# Mutations in an antibody Fv against a MoaD/ThiS family protein

The site on this MoaD/ThiS family protein from Halobacteriales poses a mixed chemical problem. Acidic and basic side chains lie among glycines and alanines, which leave backbone exposed, and a few larger hydrophobic residues. A binder has to match charge, hydrogen bonding and shape across both helices and loops.

Target sequence: MRTEFVLRGTLADAVDAGAEAVSLERDVAGETVGAAVETLTDAYPALEPLVLDSKGRLRAHLALRRDGEDVRDGAWLATPLAAGERLELEPGTKGGC

Starting Fv: VH: QVQLQESGPGLVAPSQSLSITCTVSGFSSTIYLDNWVRQPPGKGLEWLGMIASKGETYYNSALKSRLSISKDNSKSQVFLKMNSLHTDDTARYYCARIDKSEDIYWGQGTTLTVSS VL: DIVLTQSPASLSASVGETVTITCRASGNIFKSLAWYQQKQGKSPQLLVYYARYLEDGVPSRFSGSGSGTQYSLKINSLQPEDFGSYYCQHFYSLPWTFGGGTKLEIK

This is the structural model for those sequences.
């Protein structure tokens, strides 16, 4: 299904140097946020260490939002994904000040 | 230190209902997933369901008509309720919490025996 | 529901051998797979997360691999403390499910 990824901060910079935000569209073969994350990191390997920690977890300070809601408020990577939905990836609250 | 402890009735008769309480201590985050898992004697692990920190619940498809997961945040407790017990519900019941860092913390489990 | 099929169901091996346990998913789980070890009478303990990442404190003789529908846990140079049961578990979609388990016995 067609999915828009909005990357912010250091994630955006890793894809397009100097950018504060980047919007990418990709076809995601699966039906959950987890499938979308794998699709993104497979397409952009430089993103994997920015999205996952050394133990393969979503980085604790990374916000991952589907339709404005953080997936950690629901079923995390198992959160369902509908066609045309937008996933936002924003690095941590430490940088927000 | 994060600690989870299950407490339950130990022994119940068939057709009755089960209520197991998981008490969580040493945990400071407001973001977590609480899971229930059971294991019949000599058999494998079976995921029963989970409750998210904001209260959304998710259940094992085969058991969902008999299951209810709830919580009381003021007591740091999560509850598993199961109706219409059968002898095959005899198992060790675990609670497990996944935190914001996706670290998982298991209780020691509590044994339920369903017998006449 | 995603069904996880583990093989073998049981396995006996000698100390120092290398063993491989497999987990096959009924559909693509996009590397959303964990491996657990369970000693008799104990709670499950996480070994591997997201198909290939070792948990802190897990010996490097353990390794996970796979993608799509095919996943493996490999134990090099088997040690006496490695006996027990091993389970794969996916977290790709709801409901979450476990594989049927593999009982590893050390001769």
């Amino acid at each position: 299904m067609r999915t828009e990824f909005v990357l912010r901060g250091t994630l955006a910079d890793a894809v397009d140097a100097g950018a504060e935000a980047v919007s990418l569209e990709r076809d995601v073969a699966g039906e959950t946020v987890g499938a979308a994350v794998e699709t993104l990191t497979d397409a952009y390997p430089a993103l994997e260490p920015l999205v996952l920690d050394s133990k393969g977890r979503l980085r604790a300070h990374l916000a991952l939002r589907r339709d404005g809601e953080d997936v950690r408020d629901g079923a995390w990577l198992a959160t369902p994904l509908a066609a045309g939905e937008r996933l936002e990836l924003e690095p941590g609250t430490k940088g927000g000040c | 230190q994060v600690q989870l402890q299950e407490s339950g009735p130990g022994l119940v008769a068939p057709s009755q209902s089960l209520s197991i309480t998981c008490t969580v201590s040493g945990f400071s985050s407001t973001i977590y997933l609480d899971n229930w898992v059971r294991q019949p004697p000599g058999k494998g692990l079976e995921w029963l369901g989970m409750i998210a920190s904001k209260g959304e619940t998710y259940y094992n498809s085969a058991l969902k008509s008999r299951l209810s997961i709830s919580k009381d945040n003021s007591k740091s407790q999560v509850f598993l309720k199961m109706n219409s017990l059968h002898t095959d519900d005899t198992a060790r019941y675990y609670c497990a919490r996944i935190d914001k860092s996706e670290d998982i913390y298991w209780g020691q489990g509590t044994t339920l025996t369903v017998s006449s | 529901d995603i069904v996880l099929t583990q093989s073998p169901a049981s396995l006996s091996a000698s100390v120092g051998e290398t063993v491989t346990i497999t987990c096959r998913a009924s559909g693509n789980i996009f590397k959303s797979l964990a491996w657990y070890q369970q000693k008799q009478g104990k709670s499950p303990q996480l070994l591997v997360y997201y198909a290939r990442y070792l948990e802190d404190g897990v010996p490097s003789r353990f390794s996970g691999s796979g993608s799509g529908t095919q996943y493996s846990l490999k134990i090099n140079s088997l040690q006496p403390e490695d006996f027990g049961s091993y389970y794969c578990q996916h977290f790709y979609s709801l409901p979450w499910t476990f594989g049927g388990g593999t009982k590893l016995e050390i001769k």

All structures and effects described here come from a predictive model, and real binding may differ. Numbering is sequential along each chain. Antibody residues are marked VH or VL, and unmarked residues belong to the target. Each mutant is compared with the parent, meaning the best design so far.

## VL F to L at position 91

VL F91, in CDR-L3, rests against target L77. With leucine here, predicted binding is essentially unchanged, and the parent stays. The leucine loses L77 and only grazes A78, while VL W96 gains contact with A78, which may compensate.

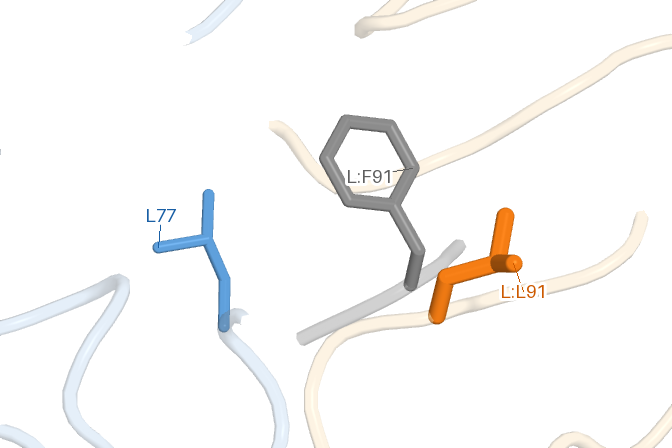
VL F to L at position 91 beside target L77, with the old side chain gray, the new one orange and target residues blue, as in all close-ups. Only one of the repeated predictions is pictured each time, with dashes for its possible hydrogen bonds; the text goes by what most predictions agree on, which may be fewer bonds.

## VL R to D at position 52 and Y to W at position 92

VL R52 forms a salt bridge with E48. VL Y92 lies against T32 and hydrogen bonds to it and to the backbone of E31. By the model's reckoning, the double mutant is a weaker binder than the parent, and it is dropped.

The aspartate makes no lasting contact, and the tryptophan trades the hydrogen bonds for contact with G34, A35 and E38. Reversing a charge near E48 could be costly, as could the larger ring, but the effects cannot be separated.

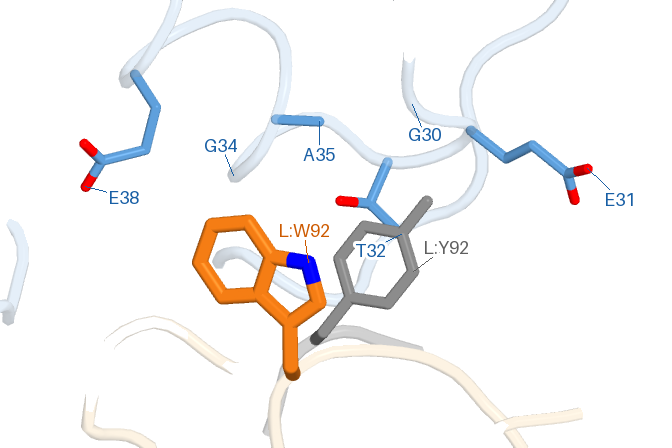
VL Y to W at position 92, with target E31, T32, G34, A35 and E38.

## VH K to T at position 54

VH K54, in CDR-H2, contacts D73 and forms a salt bridge with it. Set against the parent, the mutant is indistinguishable in predicted binding and is not kept. Threonine still touches D73 and hydrogen bonds to its backbone, perhaps a fair exchange for the charge pair.

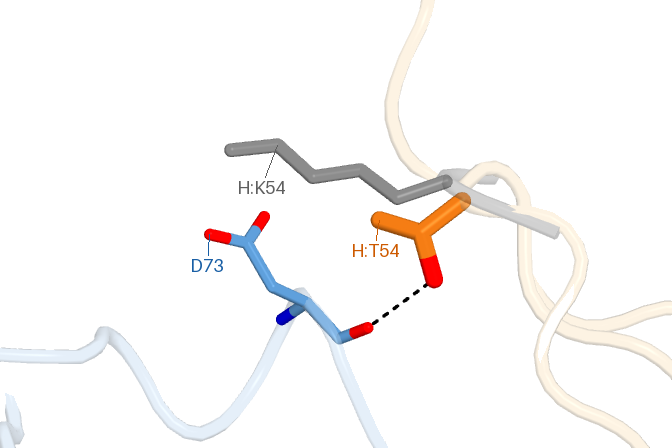
VH K to T at position 54, with target D73.

## VL Y to E at position 50 and Y to F at position 92

VL Y50 covers L52 and G56, while VL Y92 hydrogen bonds to E31 and T32. Predicted binding deteriorates sharply, so neither mutation is retained.

The glutamate merely brushes K55 and G56. The phenylalanine keeps the backbone bond to T32 and meets A35, but loses the bond to E31. Replacing a ring with a charge beside hydrophobic L52 is a plausible cause, although neither mutation is tested alone.

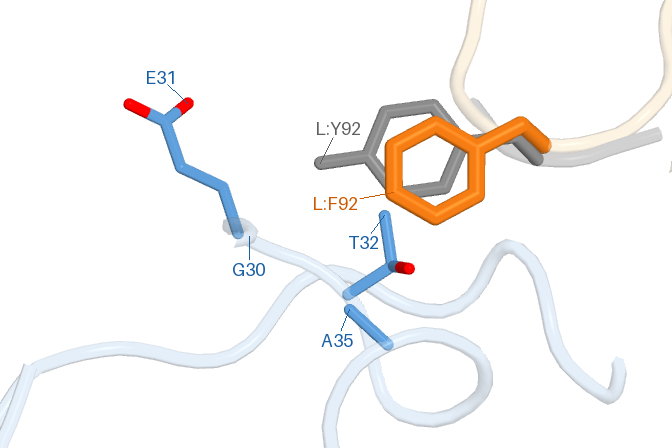
VL Y to F at position 92, with target G30, E31, T32 and A35.

## VL S to Y at position 93

VL S93 makes only glancing contact with T32 and A78. The model makes this mutant a weaker binder than the parent, and it is discarded. Tyrosine engages those residues no better, while VH K100 and VH E102 lose hydrogen bonds to the backbones of A60 and L58. The bulk may shift how the Fv sits, but the local contacts do not explain the loss.

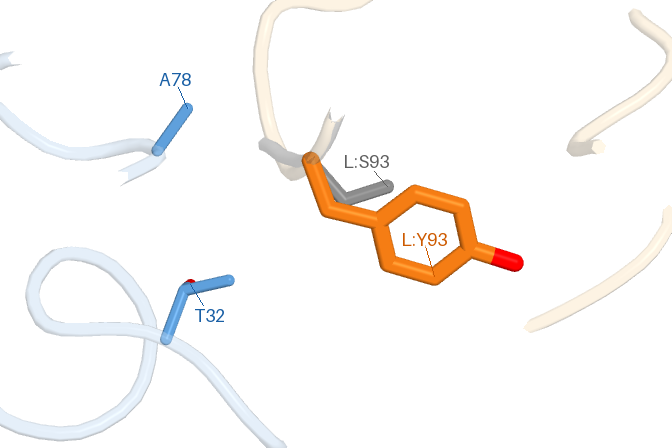
VL S to Y at position 93, with target T32 and A78.

## VL L to A at position 94

VL L94 lightly touches A75 and A78. The mutant's modelled binding is on a par with that of the parent, which remains in place. Alanine just reaches A78, suggesting that the longer side chain contributes little in this parent.

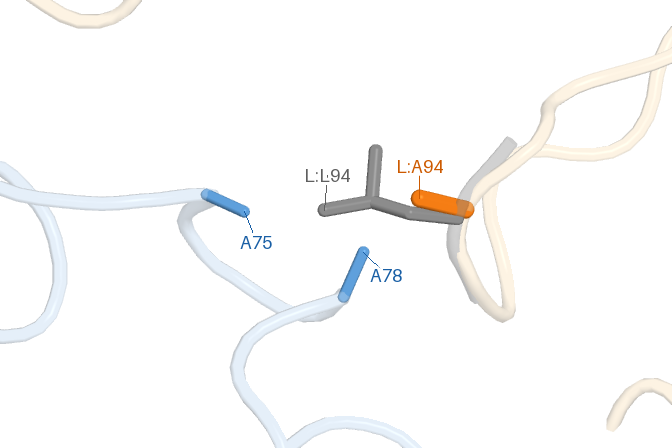
VL L to A at position 94, with target A75 and A78.

## VL Y to H at position 53

VL Y53, in CDR-L2, hydrogen bonds to E48 and lies along the loop of S54, K55 and G56. Predicted binding holds steady with histidine, and the parent is retained. The smaller ring keeps K55 and G56 but loses S54 and the bond to E48, so that bond appears dispensable.

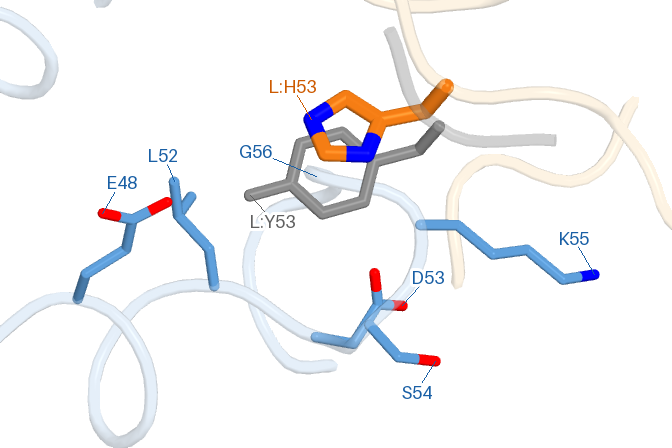
VL Y to H at position 53, with target E48 and the loop from L52 to G56.

## VL Y to E at position 53

The same tyrosine, spanning E48 and the S54 to G56 loop, now becomes an acid. By the model's estimate, the mutant binds as well as the parent and does not replace it. Glutamate contacts only K55. The nearby positive charge may help offset the missing ring, though no salt bridge appears.

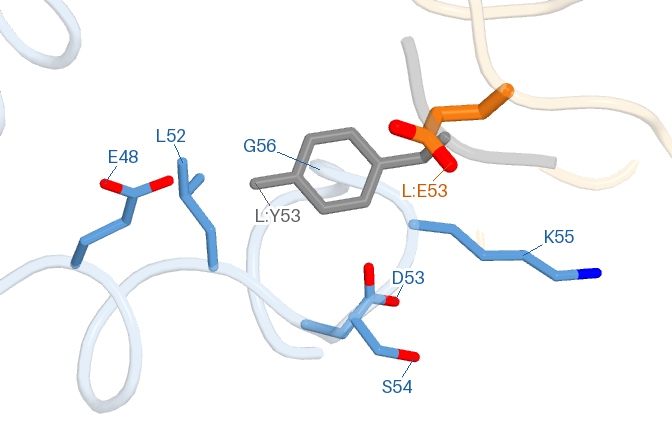
VL Y to E at position 53, with target E48 and the loop from L52 to G56.

## VL Y to L at position 92

VL Y92 sits against T32, with hydrogen bonds to T32 and E31. The mutant's predicted binding proves superior, and it becomes the parent.

Leucine gives up the bond to E31, keeps the backbone bond to T32, which needs no particular side chain, and nestles against A35. VL L94 also closes on A78. A compact aliphatic group may fit the start of this target helix better than a ring. Phenylalanine makes similar contacts, but its effect is obscured by the accompanying mutation.

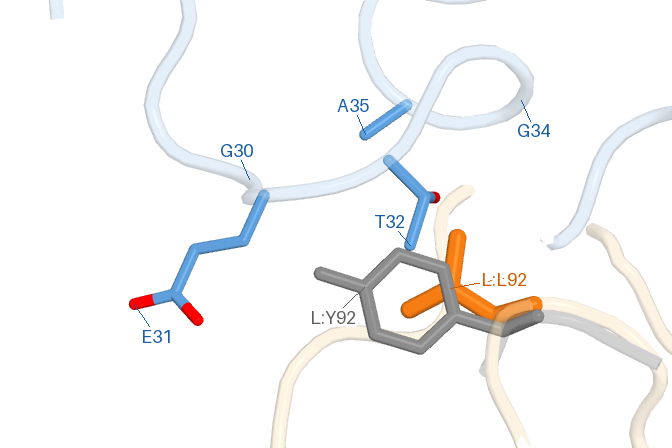
VL Y to L at position 92, with target E31, T32, G34 and A35.

## VH D to P at position 103 and VL L to P at position 94

VH D103, in CDR-H3, forms salt bridges with K55 and R57, and VL L94 now contacts A78. Predicted binding falls steeply, and both mutations are rejected.

The prolines scarcely reach those partners, and VL L92 loses its backbone bond to T32. Removing an acid from a basic patch probably hurts, and proline may distort either loop, but the cost cannot be assigned to one mutation.

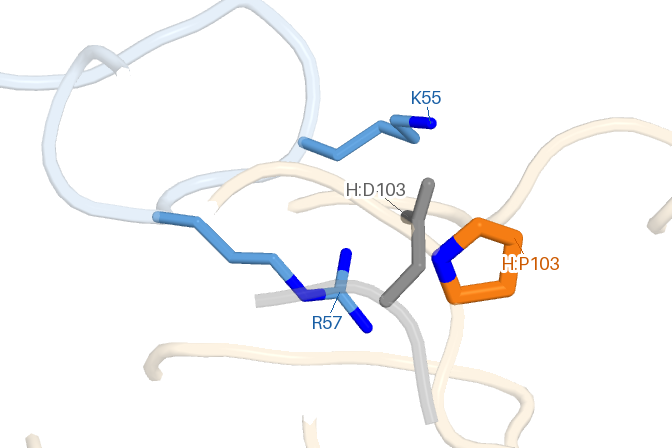
VH D to P at position 103, with target K55 and R57.

## VH K to I at position 100

VH K100 touches A60 and R72 and hydrogen bonds to the backbone of A60. The model rates the mutant as good a binder as the parent, which stays. Isoleucine keeps both contacts without the hydrogen bond, suggesting that the hydrocarbon part of lysine is enough here.

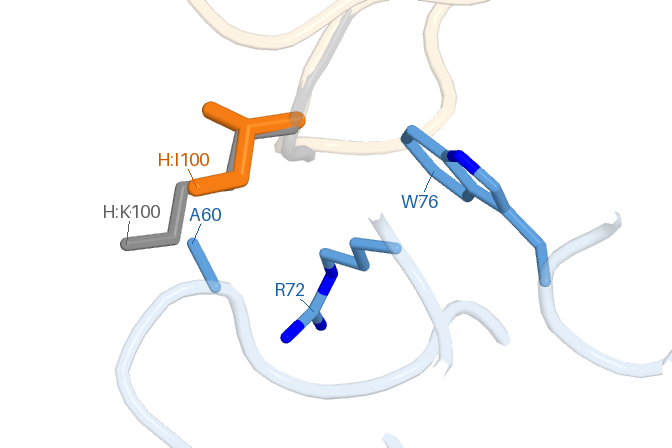
VH K to I at position 100, with target A60, R72 and W76.

## VL Y to W at position 53 and S to F at position 93

VL Y53 bonds to E48 and covers S54 to G56, while VL S93 skims T32 and A78. Beside the parent, the mutant is far inferior in predicted binding and is set aside.

Tryptophan retains K55 and G56 but loses E48 and S54, and neighboring VL Y49 and VL Y50 lose G56 and L52 respectively. Phenylalanine gains contact with T32. Either enlargement could crowd the interface.

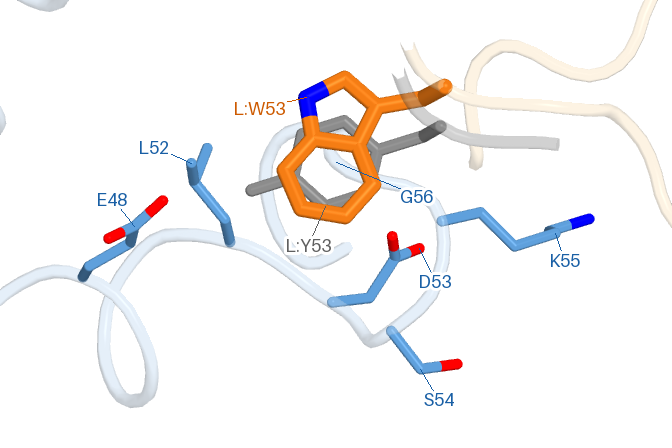
VL Y to W at position 53, with target E48 and the loop from L52 to G56.

## VL F to W at position 30

VL F30, in CDR-L1, lies across A29, G30, A35 and E38. Predicted binding deteriorates greatly, and the parent is kept. Tryptophan touches the very same residues, so the contacts offer no explanation. The larger ring may simply fit this surface poorly.

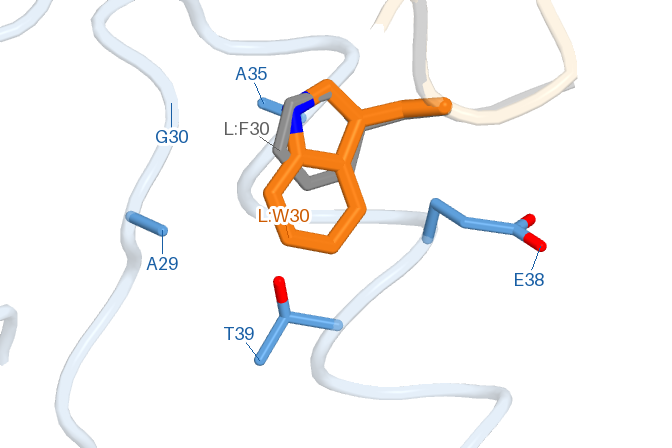
VL F to W at position 30, with target A29, G30, A35, E38 and T39.

## VH E to G at position 102 and VL Y to L at position 49

VH E102 contacts R57 and W76, bonds through its backbone to R57, and hydrogen bonds to the backbone of L58. VL Y49, a framework residue, lies against G56 and R57. By the model's reckoning, this mutant is a stronger binder, and both mutations pass into the new parent.

Glycine keeps only the backbone bond to R57, while leucine preserves the tyrosine's contacts. VH I98 now reaches W76, and VL Y53 reaches L52. Trimming side chains around R57 may let the surfaces settle together, though neither mutation can be credited alone.

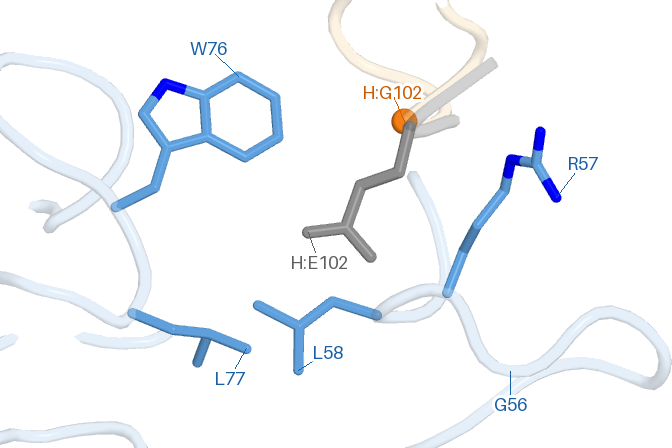
VH E to G at position 102, with target G56, R57, L58, W76 and L77.

## VL S to N at position 32

VL S32, in CDR-L1, has no consistent contact with the target. The mutant's modelled binding is superior to the parent's, and it is carried forward. Asparagine touches G34 and hydrogen bonds to its backbone. Glycine leaves its main chain accessible, and the longer polar side chain probably bridges a gap that serine cannot.

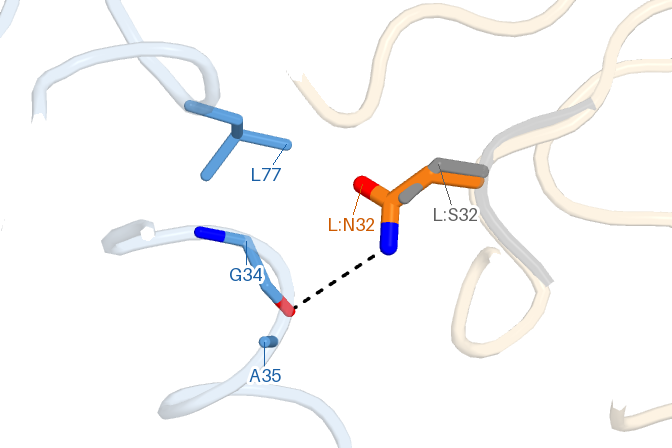
VL S to N at position 32, with target G34, A35 and L77.

## VL Y to W at position 53

In the current parent, VL Y53 bonds to E48 and contacts L52, S54, K55 and G56. With tryptophan as the sole mutation, predicted binding drops sharply, and the tyrosine stays.

Tryptophan loses E48 and L52, while VL L49 loses contact with G56 and VL D56 lies less closely against K55. Histidine and glutamate also give up the E48 bond, without penalty in the starting design, so bulk is the likelier problem. It may also account for some of the loss in the earlier double mutant.

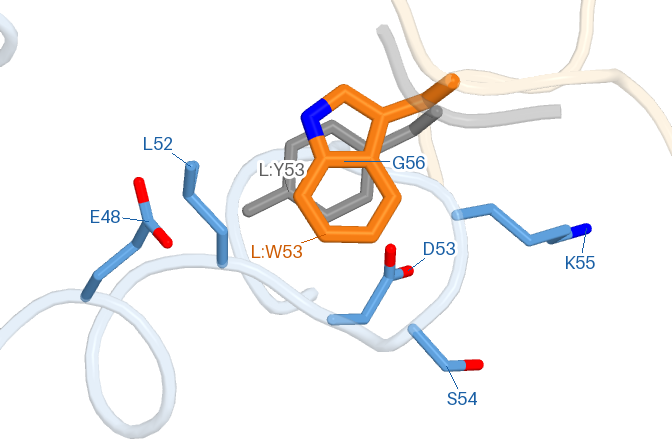
VL Y to W at position 53, with target E48 and the loop from L52 to G56.

## The resulting Fv

The best design carries VH E to G at position 102, with VL S to N at position 32, Y to L at position 49 and Y to L at position 92. Its predicted binding is far better than that of the starting Fv, and the model is confident in the interface.

Final Fv: VH: QVQLQESGPGLVAPSQSLSITCTVSGFSSTIYLDNWVRQPPGKGLEWLGMIASKGETYYNSALKSRLSISKDNSKSQVFLKMNSLHTDDTARYYCARIDKSGDIYWGQGTTLTVSS VL: DIVLTQSPASLSASVGETVTITCRASGNIFKNLAWYQQKQGKSPQLLVLYARYLEDGVPSRFSGSGSGTQYSLKINSLQPEDFGSYYCQHFLSLPWTFGGGTKLEIK

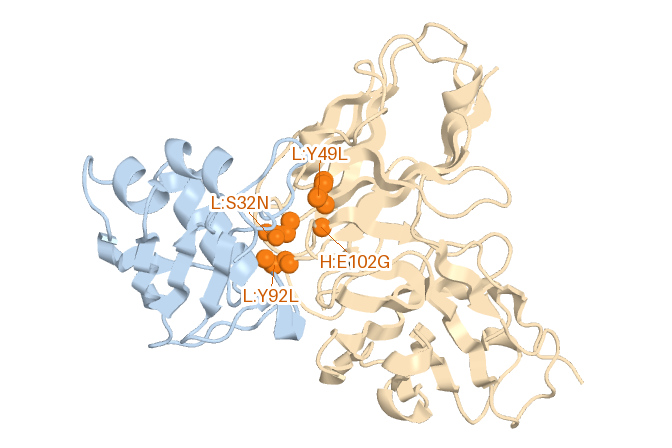
The whole final complex, with the target pale blue, the Fv pale orange and the side chains that differ from the start as orange spheres.

## What this target wants from a binder

Around target residues A29 to E38, the predictions favor moderately sized side chains and hydrogen bonds to the backbone. Phenylalanine at VL 30 covers the small residues, asparagine at VL 32 bonds to G34, and leucine at VL 92 meets A35 while bonding to T32.

Around target L52 to R57, they favor glycine at VH 102 paired with leucine at VL 49, and nothing larger than tyrosine at VL 53. The best design also keeps VL Y50 against L52, the acids VH D103, VL E55 and VL D56 facing K55 and R57, and the bases VL K31 and VL R52 facing E38 and E48. None of these retained residues is tested alone. VH L33 and VH I98 supply hydrophobic contact with W76, whereas VH 54, VH 100, VL 91 and VL 94 each tolerate a substitution.

The predictions argue against tryptophan at VL 30 or VL 53 and tyrosine at VL 93. With less certainty, because the evidence comes from double mutants, they also disfavor acids at VL 50 or VL 52 and prolines at VH 103 or VL 94.